# Mutations in a minibinder against an Actinomycetaceae histidine kinase

The target, an Actinomycetaceae histidine kinase or possibly one domain of it: MGLFSRPKPAEEAPLTPPISQERLIDLFKERGWHYFVDSDGDLGGTWDDDQFYFMLRGENKEILHIQSLWHLSVPMEKLEEARAFIREWHRTKLWPKAYHRINDEGVVRIFCENSIDWEHGATDAQINQQVSCALGTASEFYRELGAALGM

The starting minibinder, 90 residues long: MSRPVRKVFEAIVKVEGEGVRKGLDLALAYSKDFVRENPQLSASEASAQIYLHIRRHRDEFKLNLEKREAWRLLYVFILETYRMVKAEMQ

Structure prediction before any mutation:
């Protein structure tokens, strides 16, 4: 059965394999990406000095949540500008969701996140596409934020 | 004021000099009123809003702070004030 042959009946068509950390790691290995698993068991890596985590959530671990942390801290004197940039981004862009956190020491950190519900599983191609999209959109956000803050 | 609030107050004075004491008293009073009037806001939401208001109106608060560290400490001062007021409200 060559390229132009009929595919098998759709015995696998309504189902896609469940997402899992093992699958994510396998896909990262295939792409030659460096990654780590931290002491809490969370999968992560670094792109453009920004740290990314790839977490599975939900009752059946079906939700891929990708969270990243900008490598720079925002000084308190620039807090208003950072908040304004985030608000404008959300008004004009669909991804990523961005937010700030201020710790008890008054240090401002900036995060991006995306969540995708794979209740019915996902193909490797779907996972790779969503991971690449999350990396690309977060990288764009951080670059533009840095430019807006003169950092 | 509570011990945590007084500690941060004096840390700001050490960084910026004695001239900021009146401004910190004004910031303390504003912060306490804001927290009492907005009990639904979380620590981070209330503290950020208070900080931004004081920074926007820094001339009126006599808090033209020159050091980056002083602005960071002002946020910590506001946060400790929030905690003090919330404890009193329980």
């Amino acid at each position: 059965m060559g390229l132009f042959s009929r595919p098998k009946p759709a015995e696998e068509a309504p189902l896609t394999p469940p997402i899992s950390q093992e699958r994510l790691i396998d896909l990262f290995k295939e792409r030659g990406w460096h990654y780590f698993v931290d002491s809490d068991g969370d999968l992560g890596g670094t792109w453009d000095d920004d740290q990314f985590y790839f977490m599975l959530r939900g009752e059946n671990k079906e939700i891929l949540h990708i969270q990243s942390l900008w490598h720079l801290s925002v000084p308190m004197e620039k807090l208003e500008e950072a908040r304004a940039f985030i608000r404008e981004w959300h008004r004009t862009k669909l991804w990523p969701k961005a937010y700030h956190r201020i710790n008890d020491e008054g240090v401002v950190r900036i995060f991006c996140e995306n969540s995708i519900d794979w209740e019915h599983g996902a193909t490797d191609a779907q996972i790779n596409q969503q991971v690449s999209c999350a990396l690309g959109t977060a990288s764009e956000f951080y670059r533009e934020l840095g430019a807006a803050l003169g950092m | 004021m509570s011990r945590p609030v007084r500690k941060v107050f004096e840390a700001i004075v050490k960084v910026e000099g004695e001239g900021v004491r009146k401004g910190l008293d004004l910031a303390l009073a504003y912060s306490k009123d804001f927290v009492r009037e907005n009990p639904q806001l979380s620590a981070s939401e209330a503290s950020a809003q208070i900080y931004l208001h004081i920074r926007r109106h820094r001339d009126e608060f006599k808090l033209n702070l020159e050091k980056r560290e002083a602005w960071r400490l002002l946020y910590v001062f506001i946060l400790e004030t929030y905690r003090m007021v919330k404890a009193e409200m329980q």

The site has two main parts. One is target P75 and the helical stretch after it, where hydrophobic M76 and L79 sit among charged E77, K78, E80 and R83. The other runs from target H100 to G106, with I102 on a strand and acidic D104 and E105 in a loop.

Binder helix 3 meets the helical stretch through Y51, L52, R55 and R56. Binder helix 4 spans both parts through R68, R72, Y75, V76, L79 and R83. Note that each chain has its own L79 and R83.

Every structure and every effect on binding here is predicted by computer, not measured. Each mutant is compared with the parent sequence, meaning the best design up to that point.

## R68V

R68V scores about level with the parent sequence. On binder helix 4, R68 lies against target P75 and E77 and forms a salt bridge with the latter. Valine keeps only a packing contact with E77, which suggests that the bridge adds little. The mutation is not kept.

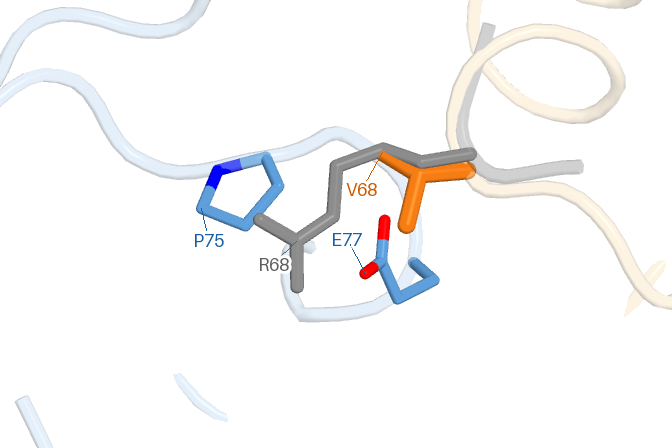
R68V beside target P75 and E77, with the old side chain in gray, the new one in orange and target residues in blue. These views use one predicted model apiece and draw its polar contacts as dashes; some don't hold up in repeat predictions, and the text doesn't count them.

## V76H

V76H is computed to be strongly unfavorable. The valine on binder helix 4 rests against target E105, whereas the mutant cannot be placed reliably on the target. A larger, more polar ring may fit poorly against this loop, so valine stays.

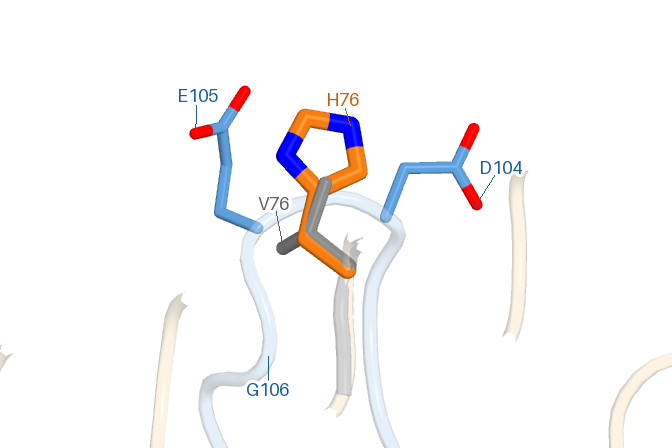
V76H overlaid on the parent's pose, with target D104, E105 and G106.

## A48L

A48L brings a predicted gain. Alanine on binder helix 3 only grazes target R83 and I102, while leucine reaches target H100. The longer hydrophobic side chain probably fills space between the target's helix and strand. L48 becomes part of the parent sequence.

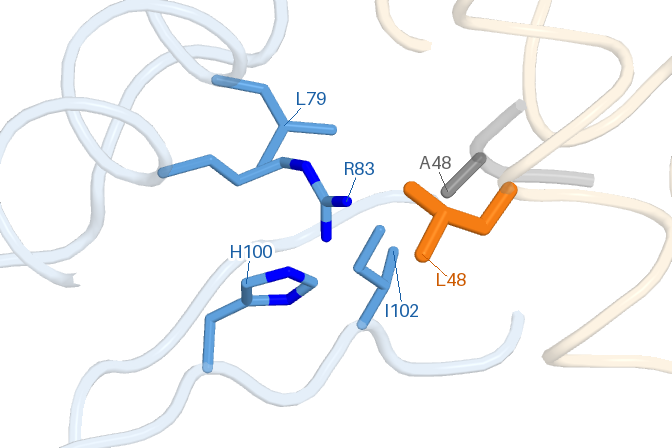
A48L among target L79, R83, H100 and I102.

## L52D

The L52D mutant scores far below the parent sequence. L52, on binder helix 3, nestles against target E80 and R83, and with aspartate no dependable binding mode emerges. The mutation removes hydrophobic surface and would put a negative charge near target E80, and either could matter. It is dropped.

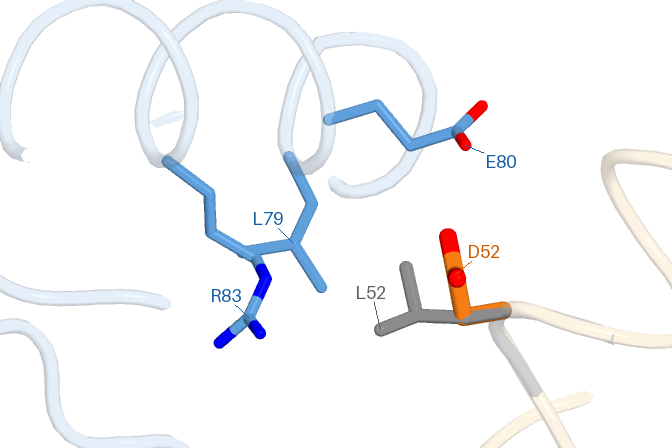
L52D overlaid on the parent's pose, with target L79, E80 and R83.

## E66K

E66K is expected to make little difference. This binder loop position has no lasting contact with the target as either glutamate or lysine. Although the site is rich in acids, the charge reversal is probably too remote to count, and the parent keeps E66.

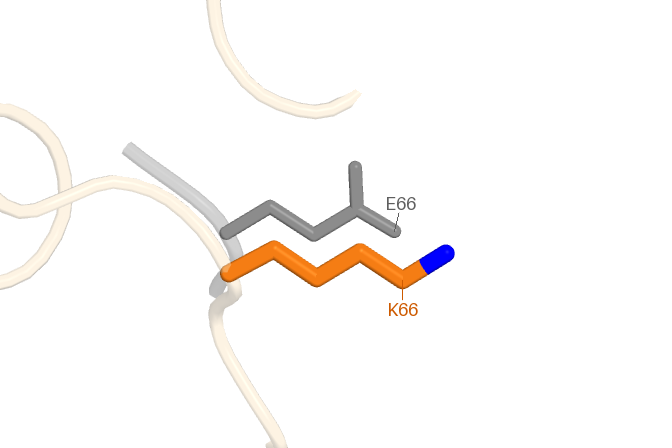
E66K, with no target residue near enough to be drawn.

## L52R

A large predicted loss follows from L52R. The binder gives up leucine's contacts with target E80 and R83, and its placement becomes uncertain. Arginine could in principle pair with target E80, but it would also sit near positive R83. Since both charges fare badly, losing the leucine's nonpolar fit is the simpler explanation. L52 stays.

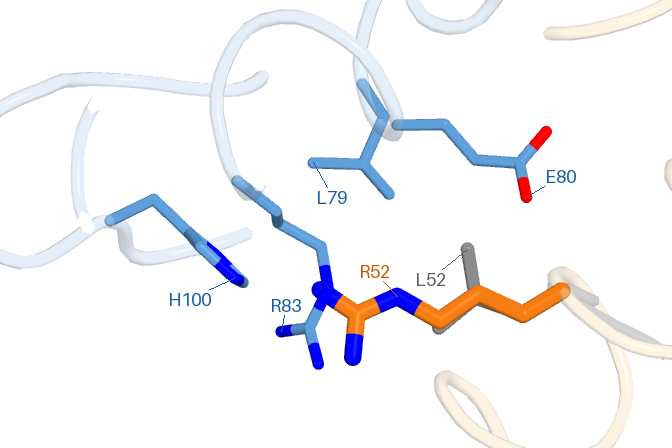
L52R overlaid on the parent's pose, with target L79, E80, R83 and H100.

## R72Y

R72Y is expected to hurt badly. R72, on binder helix 4, hydrogen-bonds to the backbone of target E105 and lies along E105 and G106. The mutant is modelled in a different pose, with tyrosine against target W95 and I116. A rigid ring probably cannot reproduce arginine's hold on the loop, and the new contacts belong to a rearranged complex. The mutation is discarded.

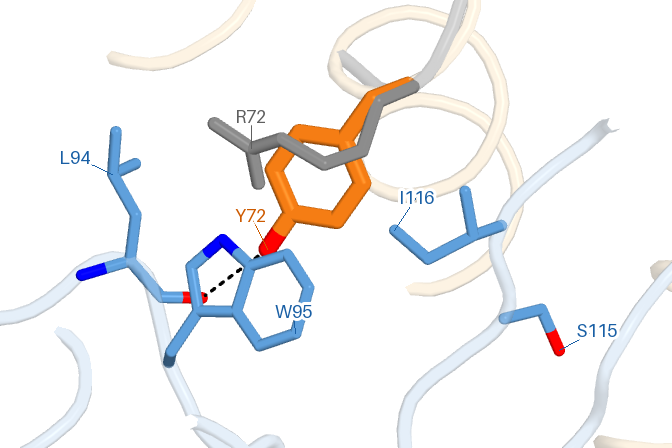
R72Y with the parent binder overlaid on the new pose, near target L94, W95, S115 and I116.

## L52N

L52N scores far below the parent sequence. Leucine's packing against target E80 and R83 again gives way to a complex too uncertain to interpret. Asparagine is neutral and close to leucine in size, so charge alone cannot explain the results at this position. The likely need is a hydrophobic side chain against the carbon stems of those target residues. Leucine is retained.

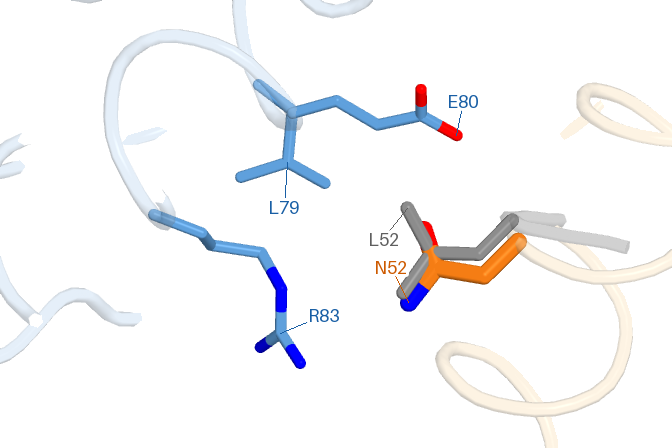
L52N beside target L79, E80 and R83.

## R83Y

For binder R83Y, the computed effect is strongly unfavorable. The arginine on helix 4 forms a salt bridge with target D104. Tyrosine cannot make that ion pair, and the binder shifts to another arrangement with the ring against target H90. The bridge may help hold helix 4 in register, and the parent keeps its arginine.

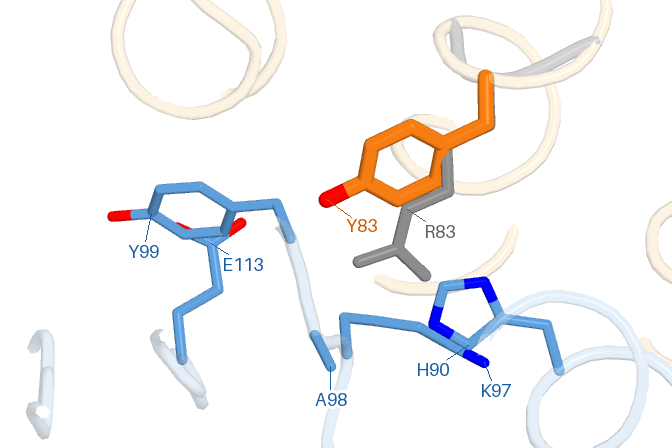
Binder R83Y with the parent overlaid on the new pose, near target H90, K97, A98, Y99 and E113.

## L48Q

L48Q gives a large predicted loss. Binder L48 sits against target H100, but the glutamine mutant finds no convincing placement. Glutamine has enough length to reach, so the advantage of leucine over alanine seems to depend on nonpolar character as well as size. Burying an amide without hydrogen-bond partners is generally costly. L48 remains.

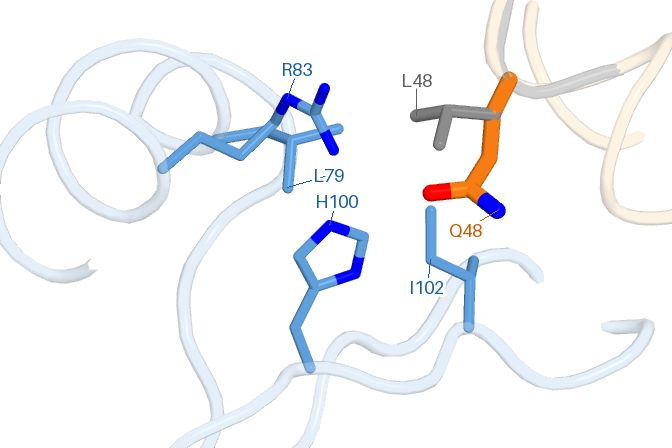
L48Q overlaid on the parent's pose, with target L79, R83, H100 and I102.

## R68K

R68K is computed to be roughly neutral. Lysine keeps the positive charge but only brushes target E77, without arginine's salt bridge or its contact with target P75. Together with R68V, this suggests a tolerant position, despite how well connected the arginine looks. The parent sequence is unchanged.

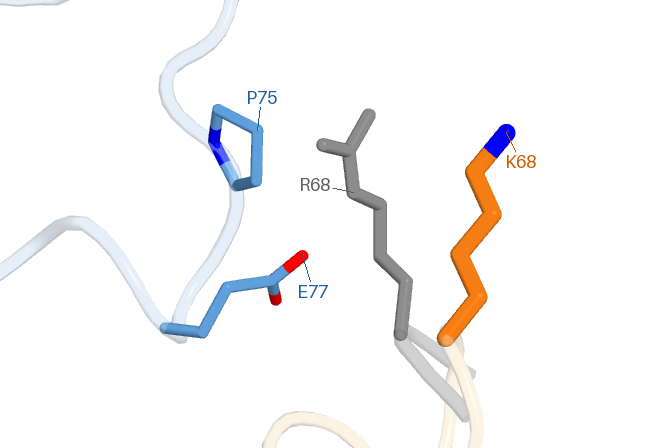
R68K beside target P75 and E77.

## R55F

R55F scores above the parent sequence. On binder helix 3, R55 contacts target E77 and hydrogen-bonds to its backbone. Phenylalanine gives up that bond but lies across both E77 and E80. Glutamates have nonpolar methylene groups behind their charged tips, and covering these with a ring may be worth more than the lost bond. F55 is carried forward with L48.

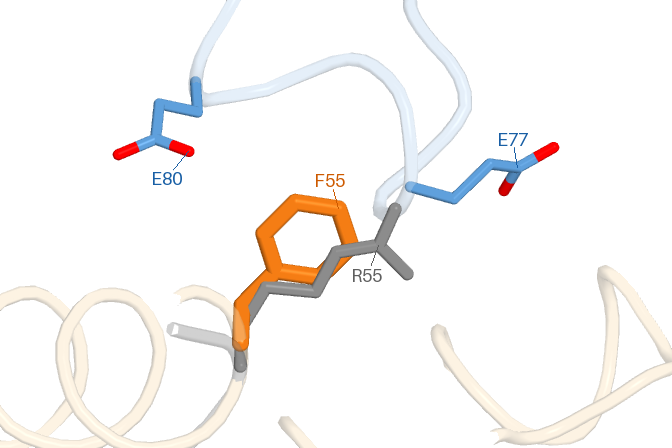
R55F beside target E77 and E80.

## R72G

R72G is expected to hurt a great deal. The hydrogen bond to the target E105 backbone disappears, leaving only glancing contact with target M76, E105 and G106. Binder F55 also loses its packing against target E80. Glycine may loosen helix 4, but the poor result with tyrosine as well points to a need for arginine's own interactions. R72 stays.

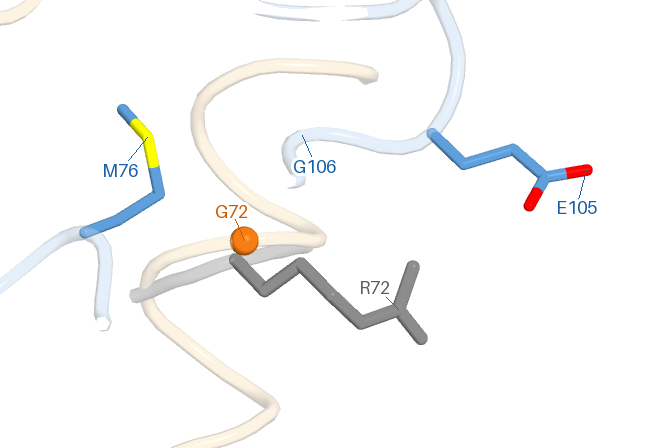
R72G near target M76, E105 and G106.

## L79R

Binder L79R yields no clear predicted gain or loss. The leucine on helix 4 leans on target D104, and arginine replaces that contact with a salt bridge. The ion pair may only just repay the lost packing and the cost of stripping water from the charges. The mutation is not adopted.

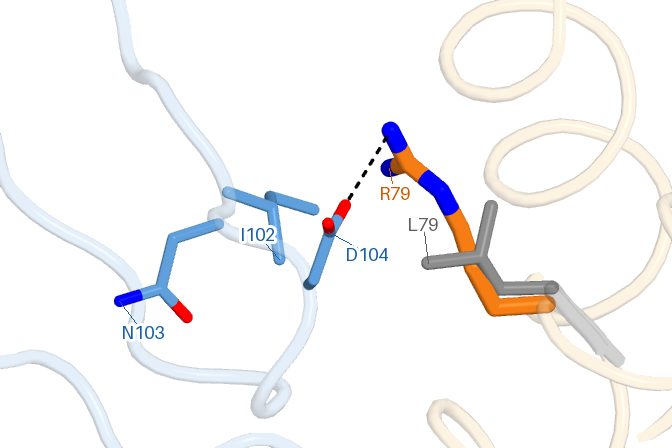
Binder L79R beside target I102, N103 and D104.

## F55N

F55N is computed to be unfavorable. Where the ring covers target E77 and E80, asparagine hardly reaches E80. Binder L48 also loses a contact that it makes with target R83 in the current parent, while binder W71 gains one with target M76. Taken with R55F, this suggests that the position rewards a broad nonpolar surface, and F55 is retained.

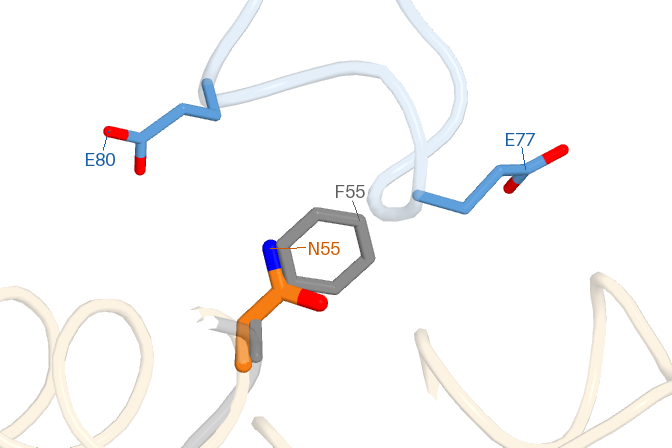
F55N beside target E77 and E80.

## Y51L

The Y51L mutant scores below the parent sequence. Y51, on binder helix 3, contacts target M76 and L79 and hydrogen-bonds to the M76 backbone. Leucine keeps only the packing with M76, and a new contact between that residue and binder W71 evidently does not compensate. This mutant cannot separate the value of the hydroxyl from that of the ring. Tyrosine stays.

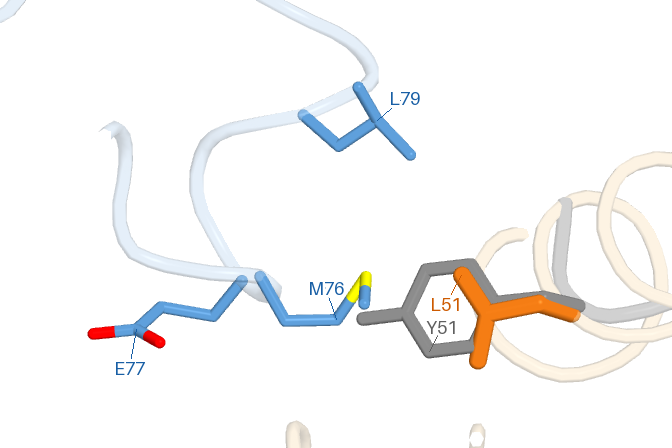
Y51L beside target M76, E77 and L79.

## V76W

V76W comes with a predicted loss. Valine's contact with target E105 is replaced by a faint one with D104, and binder F55 no longer rests on target E80. With V76H, this suggests that a compact side chain suits the spot better than a ring. The contacts do not explain why the smaller histidine, tried in an earlier parent, costs more. V76 is kept.

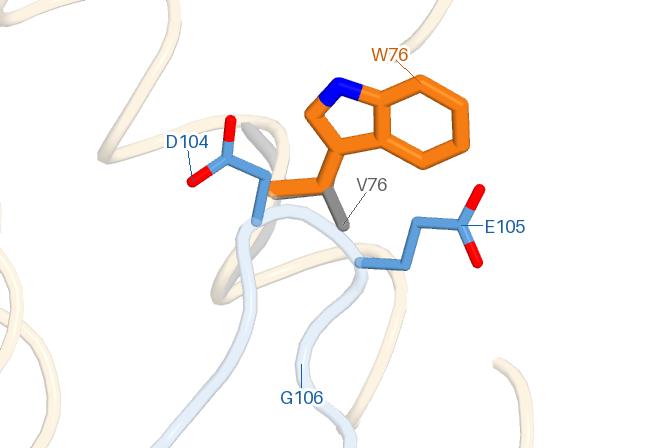
V76W near target D104, E105 and G106.

## The resulting design

The best design combines A48L and R55F. It scores far above the starting sequence, and its interface is predicted with confidence.

Its sequence: MSRPVRKVFEAIVKVEGEGVRKGLDLALAYSKDFVRENPQLSASEASLQIYLHIFRHRDEFKLNLEKREAWRLLYVFILETYRMVKAEMQ

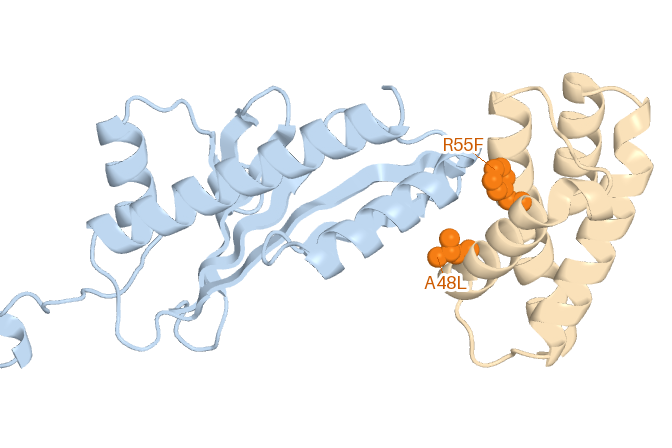
The whole final complex, with the target in pale blue, the binder in pale orange and the side chains changed by A48L and R55F as orange spheres.

## What this target wants from a binder

Although the site is acidic, the predictions favor a largely hydrophobic face on binder helix 3. That means leucine at 48 against target R83 and H100, leucine at 52 against target L79, E80 and R83, and phenylalanine at 55 over target E77 and E80. Tyrosine at 51 adds both packing and a hydrogen bond to the target M76 backbone.

On binder helix 4, they favor arginine at 72 for the target E105 backbone, arginine at 83 for target D104, and a compact valine at 76. Binder positions 66, 68 and 79 tolerate the substitutions tried, so a modelled salt bridge is not automatically valuable. Binder R56, W71 and Y75 also contact the target, but their importance is untested.

The changes to avoid, going by these predictions, are polar or charged residues at binder position 52, glutamine at 48, asparagine at 55, leucine at 51, bulky rings at 76, and giving up the arginine at either 72 or 83.